Scientist: The target is a pyocin activator PrtN family protein from Pseudomonas: MSETLDQLRQEWPTAHPTLAAVRERYFSHLGSDRALIRRINSGTIPLKFHRTGGTRQGTAFVYLRDLAEYLDSIQKQAA

The starting nanobody, numbered sequentially along the chain, is: QVQLVESGGGLVQAGGSLRLSCAVSGRTSSLLAMGWFRQAPGKEREFVAGINLIGGKTYVADSAKGRFTISRDNAKNSVYLQMDSLKPEDTALYYCAATTRLIPKFSDLESSANYWGQGTQVTVSS

Co-folded model of the target and the binder:
């Protein structure tokens, strides 16, 4: 956890990048932010996101600590 | 927009060591995982070792466990395969591969790889 989070803190200029920036970096196979959000909402991608102002009109963003937790949860050794 | 160049192969006697390098150039920040594969004459290409570039987790295939080590040097944009206690059956063309996608396990690396190197020959004589 701390190693992944430490690396993310070195790579990102903010503790809460936009969901759009996170998609571009880690989910580039998804063609839109809406596609990523749909998968988060369905539980397929167990990543938390938030919106500025707490409203549906706010900009979606992700805390690096939650991103690190997600990245650690999916990365496994080959069987 | 990413290029992988392997080096460090050659002829070595059984029991010897080699260190392979995979130099990465271009848009290197897009990469999420890298690994080494090998293909001996008449055999299918097989996974050797992999590394996640976020968090640094590594895995080495059972055939090489305890003998091979994968590592990275971010300052040099390079990934290495240290091969110790080499055996004639390690003789193969070794390839570096890289992906821009999150992979749940290293068995997915071959099918997910966006970039492959040209390969470097390793020959282990008895």
């Amino acid at each position: 956890m701390s190693e992944t989070l430490d690396q993310l803190r070195q790579e990102w200029p903010t503790a809460h990048p936009t969901l759009a920036a996170v998609r571009e970096r880690y989910f580039s196979h998804l063609g839109s932010d809406r596609a990523l959000i749909r998968r988060i909402n369905s539980g397929t991608i167990p990543l938390k996101f938030h919106r500025t102002g707490g409203t549906r009109q706010g900009t979606a963003f992700v805390y690096l600590r939650d991103l690190a937790e997600y990245l650690d949860s999916i990365q496994k050794q080959a069987a | 927009q990413v290029q992988l160049v392997e080096s460090g192969g050659g002829l070595v006697q059984a029991g010897g060591s080699l260190r392979l390098s995979c130099a990465v150039s271009g848009r290197t920040s897009s990469l999420l995982a890298m690994g080494w594969f090998r293909q001996a004459p008449g055999k299918e290409r097989e996974f050797v070792a992999g590394i996640n570039l976020i968090g640094g987790k590594t895995y080495v295939a059972d055939s090489a466990k305890g003998r091979f080590t994968i590592s990275r040097d971010n300052a040099k944009n390079s990934v290495y395969l240290q091969m110790d206690s080499l055996k004639p059956e390690d003789t193969a063309l070794y390839y570096c591969a890289a992906t821009t996608r999150l992979i749940p396990k290293f068995s997915d690396l071959e099918s997910s790889a966006n970039y492959w190197g040209q390969g470097t020959q390793v020959t282990v004589s008895s």

Colleague: Structures and outcomes alike are computed rather than measured, with each binding change reflecting how a structure prediction model rates that variant's interface.

Scientist: What do G55T, L102V and F106W do to the nanobody?

Colleague: The modelled interface improves greatly, making this candidate the template. In CDR2, T55 trades glycine's backbone hydrogen bond to target Q7 for packing against target T4 and L71. In CDR3, the smaller V102 gives up target I74, keeps F27, Y70 and L71, and pairs backbones with Y26. W106 moves from target A78 to Q75, hydrogen-bonding to its backbone. Binder N52, I103 and P104 also gain bonds to Q75, while L53 loses its bond to Q7. The replacements come together, so none takes the credit alone.

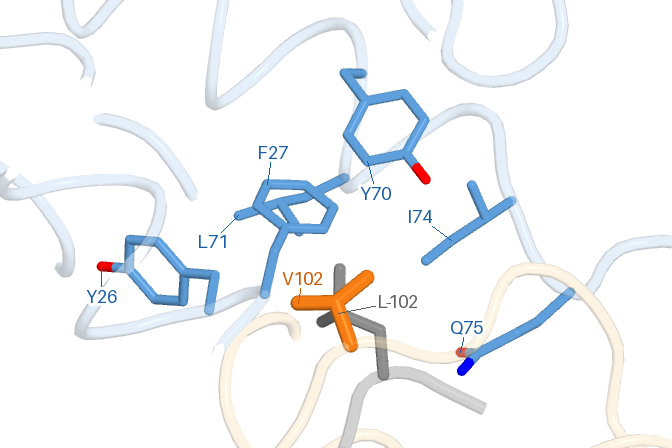
L102V beside target Y26, F27, Y70 and L71, with the old side chain gray, the new one orange and target residues blue. The close-ups each come from a single predicted structure, whose polar contacts are dashed; the text counts only contacts that most of the models share.

Scientist: How about S29V with K105S?

Colleague: They are predicted to impair binding severely, leaving no reliable pose. In the template, CDR1's S29 makes a backbone hydrogen bond to target R25, and CDR3's K105 only grazes target Q75. Those contacts don't explain such a loss.

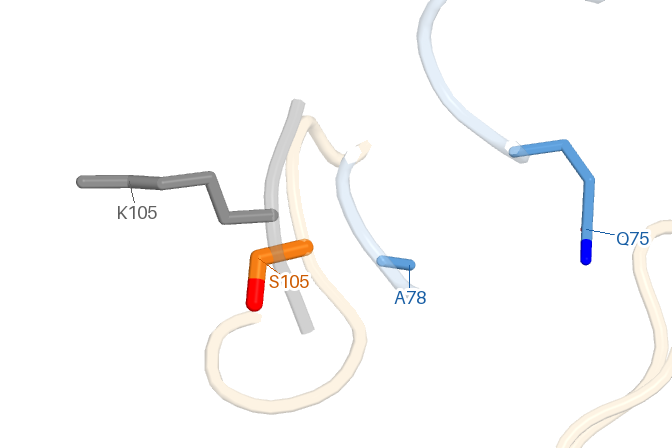
K105S near target Q75 and A78.

Scientist: And I54Y with P104K?

Colleague: The modelled interface deteriorates sharply, and the binder can't be placed with confidence. I54 normally rests on target Y26 and L71, while P104 pairs backbones with target Q75. Tyrosine may crowd that patch, or losing proline may loosen CDR3.

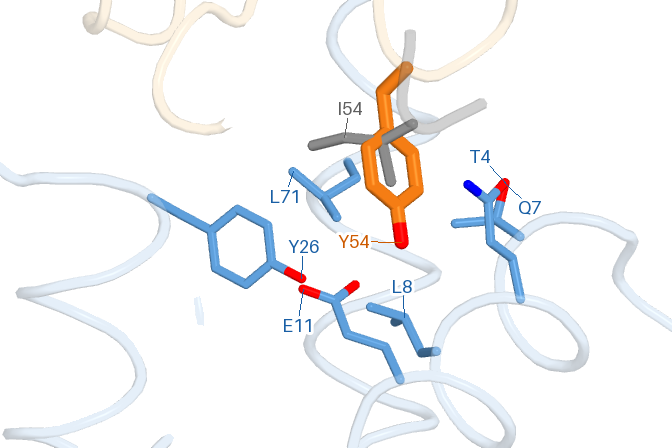
I54Y among target Q7, L8, Y26 and L71.

Scientist: What does N52L do alone?

Colleague: It is computed to be highly unfavorable, with no dependable pose. The template's N52 hydrogen-bonds to target Q75 and packs against it. Leucine is similar in size but has no amide, suggesting that this polar contact matters.

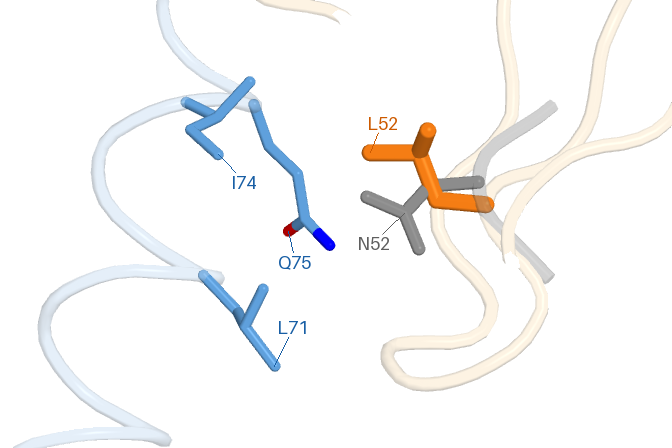
N52L beside target L71, I74 and Q75.

Scientist: Suppose W106F restores the original residue.

Colleague: That is predicted to impair binding badly, and the pose becomes uncertain. Phenylalanine keeps an aromatic ring but lacks tryptophan's ring NH, the likely donor to the backbone of target Q75. This template appears to depend on that bond or on the larger ring.

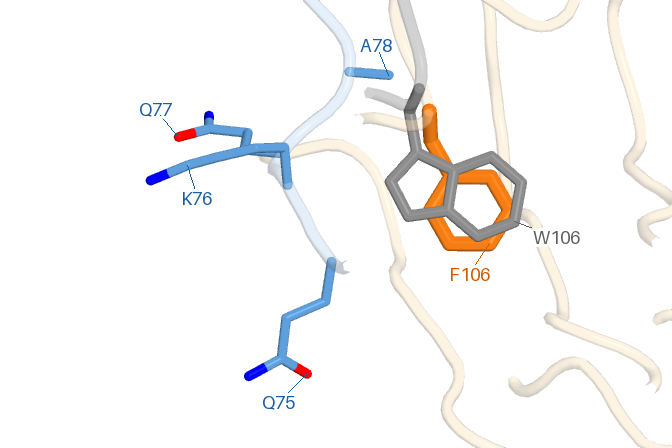
W106F near target Q75, K76, Q77 and A78.

Scientist: What about N52Q and I54L?

Colleague: The modelled interface deteriorates greatly, and no convincing arrangement emerges. Glutamine lengthens the side chain that bonds to target Q75, and leucine shifts the branch that meets target Y26 and L71. Either site may need an exact shape.

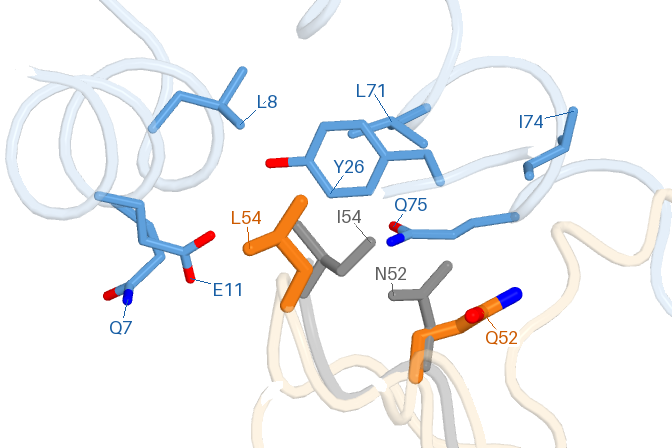
I54L and N52Q with target Y26, L71 and Q75.

Scientist: Next comes Y59H, K105I and S107D.

Colleague: Together they are computed to be very unfavorable, without a trustworthy pose. In the template, CDR2's Y59 lies against target Q77 and A78 and bonds to the A78 backbone, which histidine may not reach. Binder K105 and S107 only brush the target, but could contribute too.

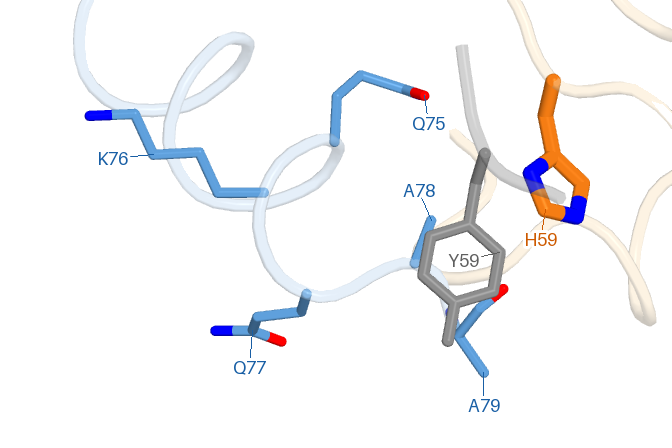
Y59H alongside target Q77, A78 and A79.

Scientist: How do K57H and D108E fare?

Colleague: They are predicted to improve binding, so this candidate becomes the template. CDR2's K57 forms a salt bridge with target D72, whereas H57 packs against it. Binder position 108 has no lasting target contact either way, and N52 loses its packing on target Q75. The salt bridge seems dispensable, though the contacts don't account for the gain.

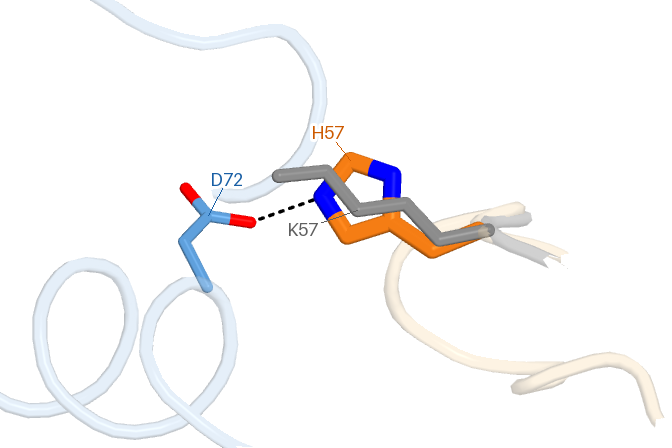
K57H next to target D72.

Scientist: What happens with Y59N and R101L?

Colleague: The modelled interface deteriorates by a wide margin. N59 only skims target A78 and A79, losing tyrosine's packing and hydrogen bond. In CDR3, L101 packs on target S28 and H29 but lacks arginine's bond to H29. The thinner contact with the target's tail is a plausible cause, though it isn't isolated.

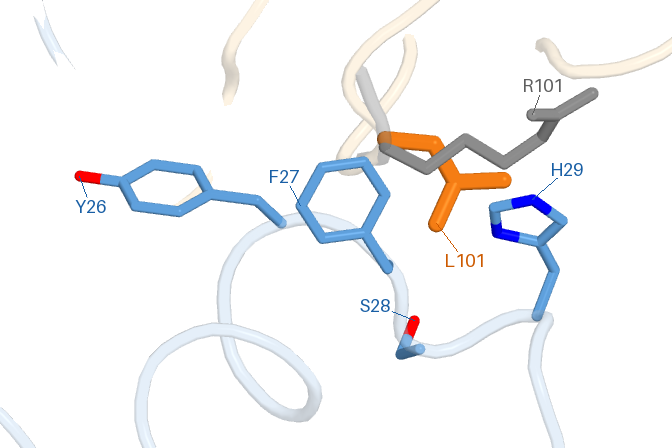
R101L near target F27, S28 and H29.

Scientist: And N52R with R101K?

Colleague: The pair is computed to be strongly unfavorable, and the binder finds no clear placement. Lysine keeps the charge beside target H29, but has a shorter reach. Arginine is much longer than N52 and may not fit at target Q75, consistent with the other replacements at 52.

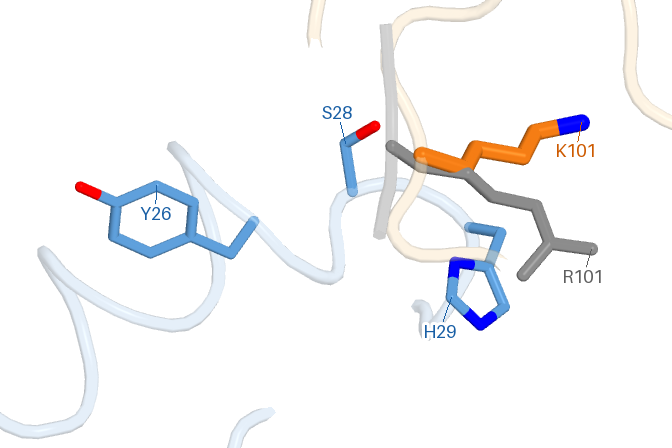
R101K near target Y26, S28 and H29.

Scientist: Consider T55G, V102F and W106F.

Colleague: These are predicted to impair binding heavily, with no credible pose. They remove the side chain packing on target T4 and L71, add bulk beside target Y26 and Y70, and drop the tryptophan at target Q75. W106F is already damaging alone, so this says little about the others.

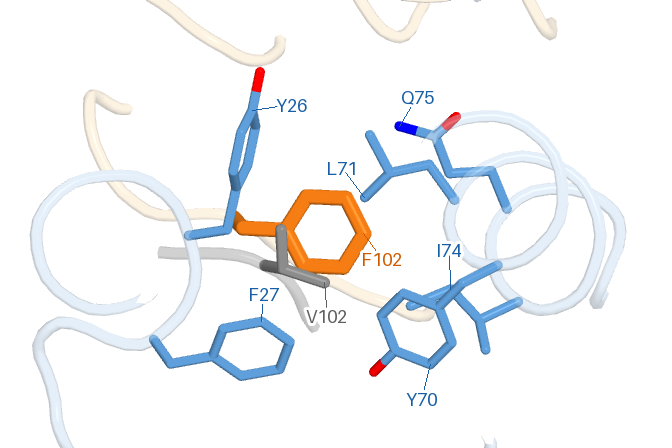
V102F among target Y26, F27, Y70 and L71.

Scientist: What about I103T and S107V in CDR3?

Colleague: The modelled interface deteriorates. T103 keeps its backbone bond to target Q75 and adds a side-chain bond, while V107 keeps backbone pairing with target A78 and adds packing on A78 and A79. Binder Y59, K105 and W106 also gain tail contacts, but V102 loses target L71. Extra hold on the tail may not repay that lost nonpolar packing.

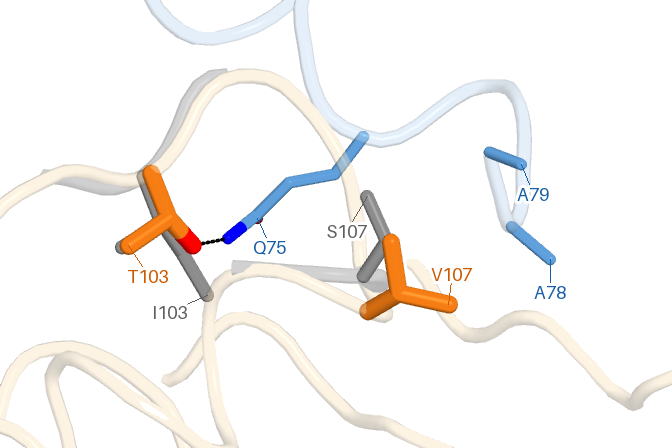
S107V and I103T beside target Q75, A78 and A79.

Scientist: How does S29K with Y59Q compare?

Colleague: It is computed to be unfavorable. K29 preserves the backbone bond to target R25, although it brings like charges close. Q59 makes only glancing contact with target K76 and A78, and binder V102 loses target F27. Reduced packing could be responsible.

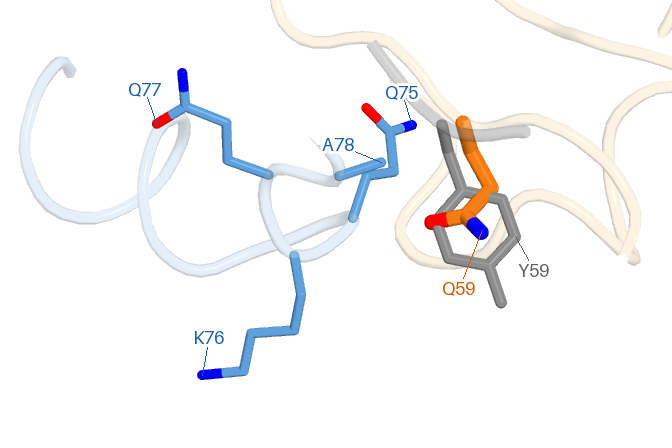
Y59Q near target K76, Q77 and A78.

Scientist: Take S30D, Y59D and I103M.

Colleague: The modelled interface deteriorates drastically, and the pose is unresolved. The template's S30 just brushes target R25, and I103 bonds to target Q75 through its backbone. Aspartate at 59 puts a short, charged group where a ring covers target Q77 and A78, probably a poor match, though any of the three could contribute.

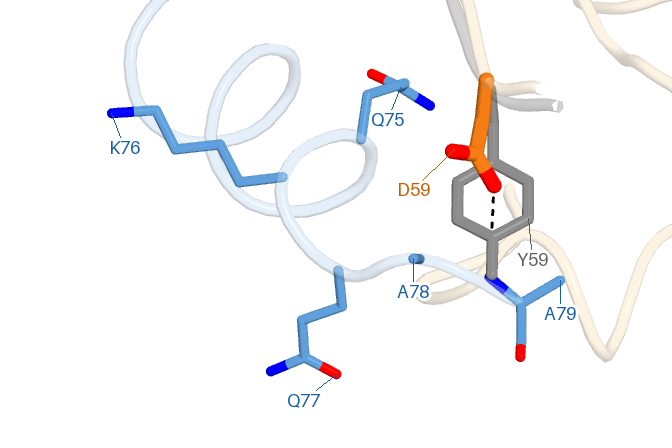
Y59D alongside target Q77, A78 and A79.

Scientist: And S29T, S30P and Y59L?

Colleague: They are predicted to impair binding. P30 packs against target R25, but T29 loses the bond to it, and L59 scarcely reaches target Q77 and A78. Binder I54 shifts from target Y26 to Q7 and L8, while T55 loses target T4 and V102 loses target L71. The binder seems less well seated on the helices.

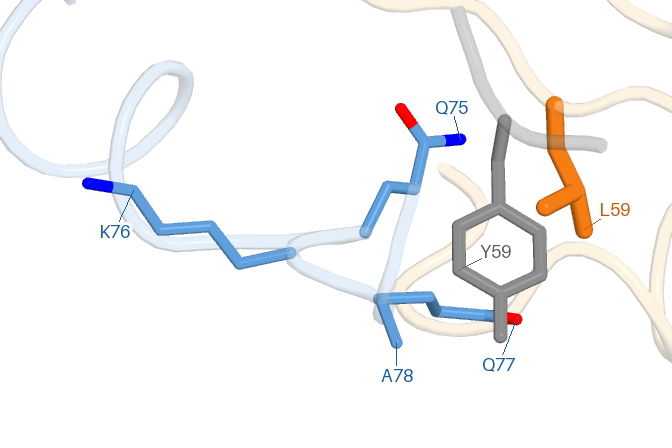
Y59L near target Q77 and A78.

Scientist: What does R101F do by itself?

Colleague: The modelled interface improves, and this is the new template. Phenylalanine gives up arginine's hydrogen bond to target H29 and packs on both H29 and F27, while binder Y59 gains target K76. A ring apparently suits these aromatic neighbors better than a flexible, charged chain.

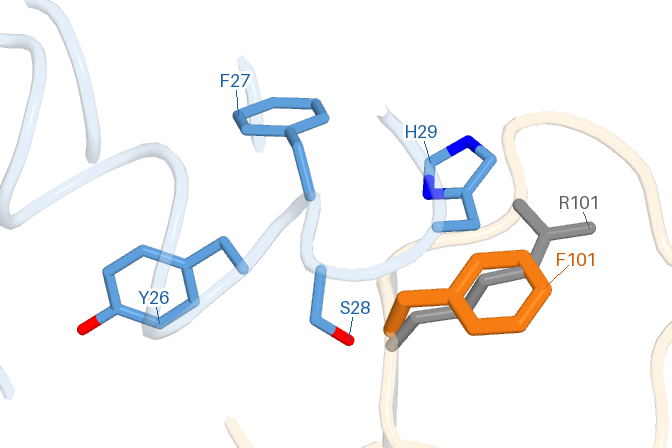
R101F beside target F27 and H29.

Scientist: Now S29L, K105P and W106F?

Colleague: That combination is computed to be deeply unfavorable, with no settled pose. It alters the residue bonded to target R25, replaces a lysine now packing on target A79 with a constraining proline, and removes tryptophan's bond to target Q75. That last loss may be enough.

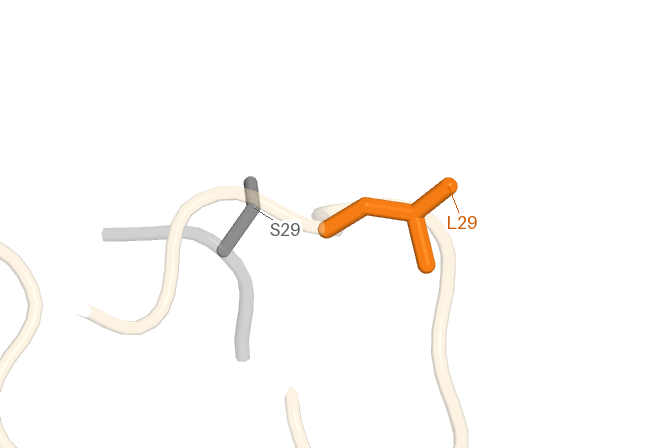
S29L, with no target residue close enough to be drawn.

Scientist: What about Y59I with K105H?

Colleague: They are predicted to improve binding, and both enter the template. I59 still packs on target Q77 and A78, despite losing K76 and the hydrogen bond to A78. H105 leaves target A79 and only grazes Q75, while the binder's framework F47 gains packing on A78 and A79. Isoleucine may leave room for the tail to settle there, but its effect can't be separated from histidine's.

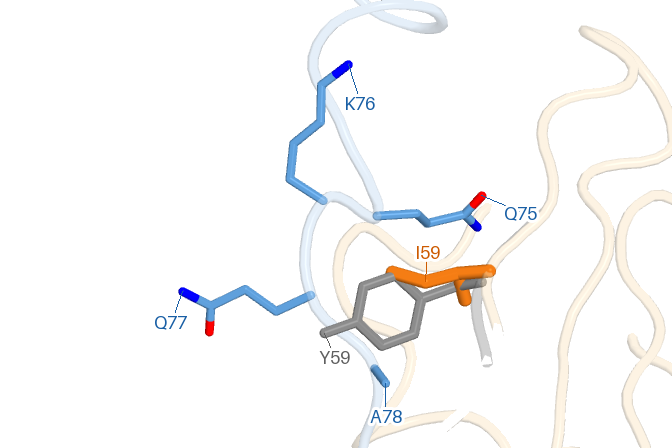
Y59I beside target Q77 and A78.

Scientist: And I54F, V102F and I103F?

Colleague: The modelled interface deteriorates steeply. F54 adds target T4, Q7, L8 and E11, F103 packs on target Q75, and binder T100 gains a bond to target S28. However, F102 loses target Y70, binder S29 and L32 lose target R25, and N52 loses its packing on Q75. The rings may wedge the binder out of position despite the new contacts.

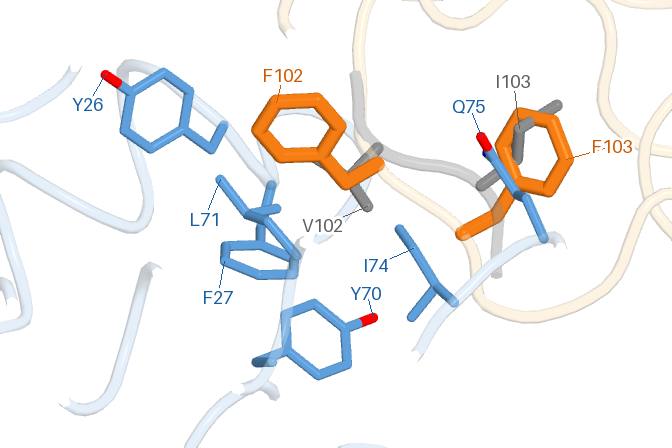
V102F and I103F among target Y26, Y70, L71 and Q75.

Scientist: Which design comes out best overall?

Colleague: The template carrying G55T, K57H, Y59I, R101F, L102V, K105H, F106W and D108E. Its modelled interface is confident and greatly improved over the start.

Its sequence is: QVQLVESGGGLVQAGGSLRLSCAVSGRTSSLLAMGWFRQAPGKEREFVAGINLITGHTIVADSAKGRFTISRDNAKNSVYLQMDSLKPEDTALYYCAATTFVIPHWSELESSANYWGQGTQVTVSS

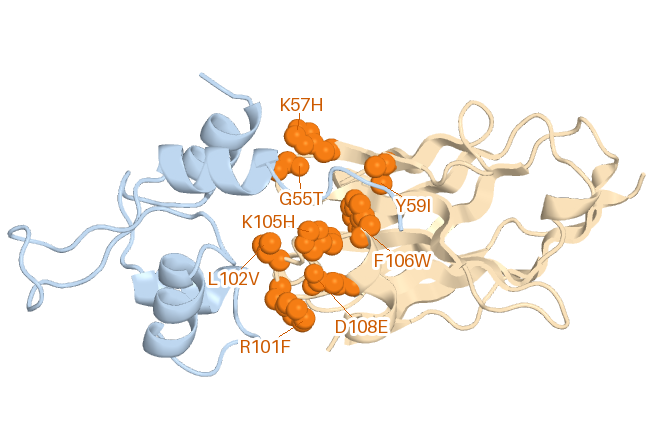
The final complex, with the target pale blue, the binder pale orange and side chains that differ from the start as orange spheres.

Scientist: So what does this target want from a binder?

Colleague: The predictions favor compact, branched side chains at binder I54, T55 and V102, covering the patch formed by target T4, Y26, Y70 and L71. Target Q75 is the polar anchor, held by binder N52, W106 and the backbone of I103 and P104. They also favor an aromatic ring at 101 against target H29, nonpolar packing from binder F47 and I59 on the target's tail, and keeping S29's backbone bond to target R25.

The clearest things to avoid are leucine at 52 and phenylalanine at 106. Candidates with rings at 54 or 102, or smaller polar residues at 59, also fare poorly in the models, though always alongside other replacements.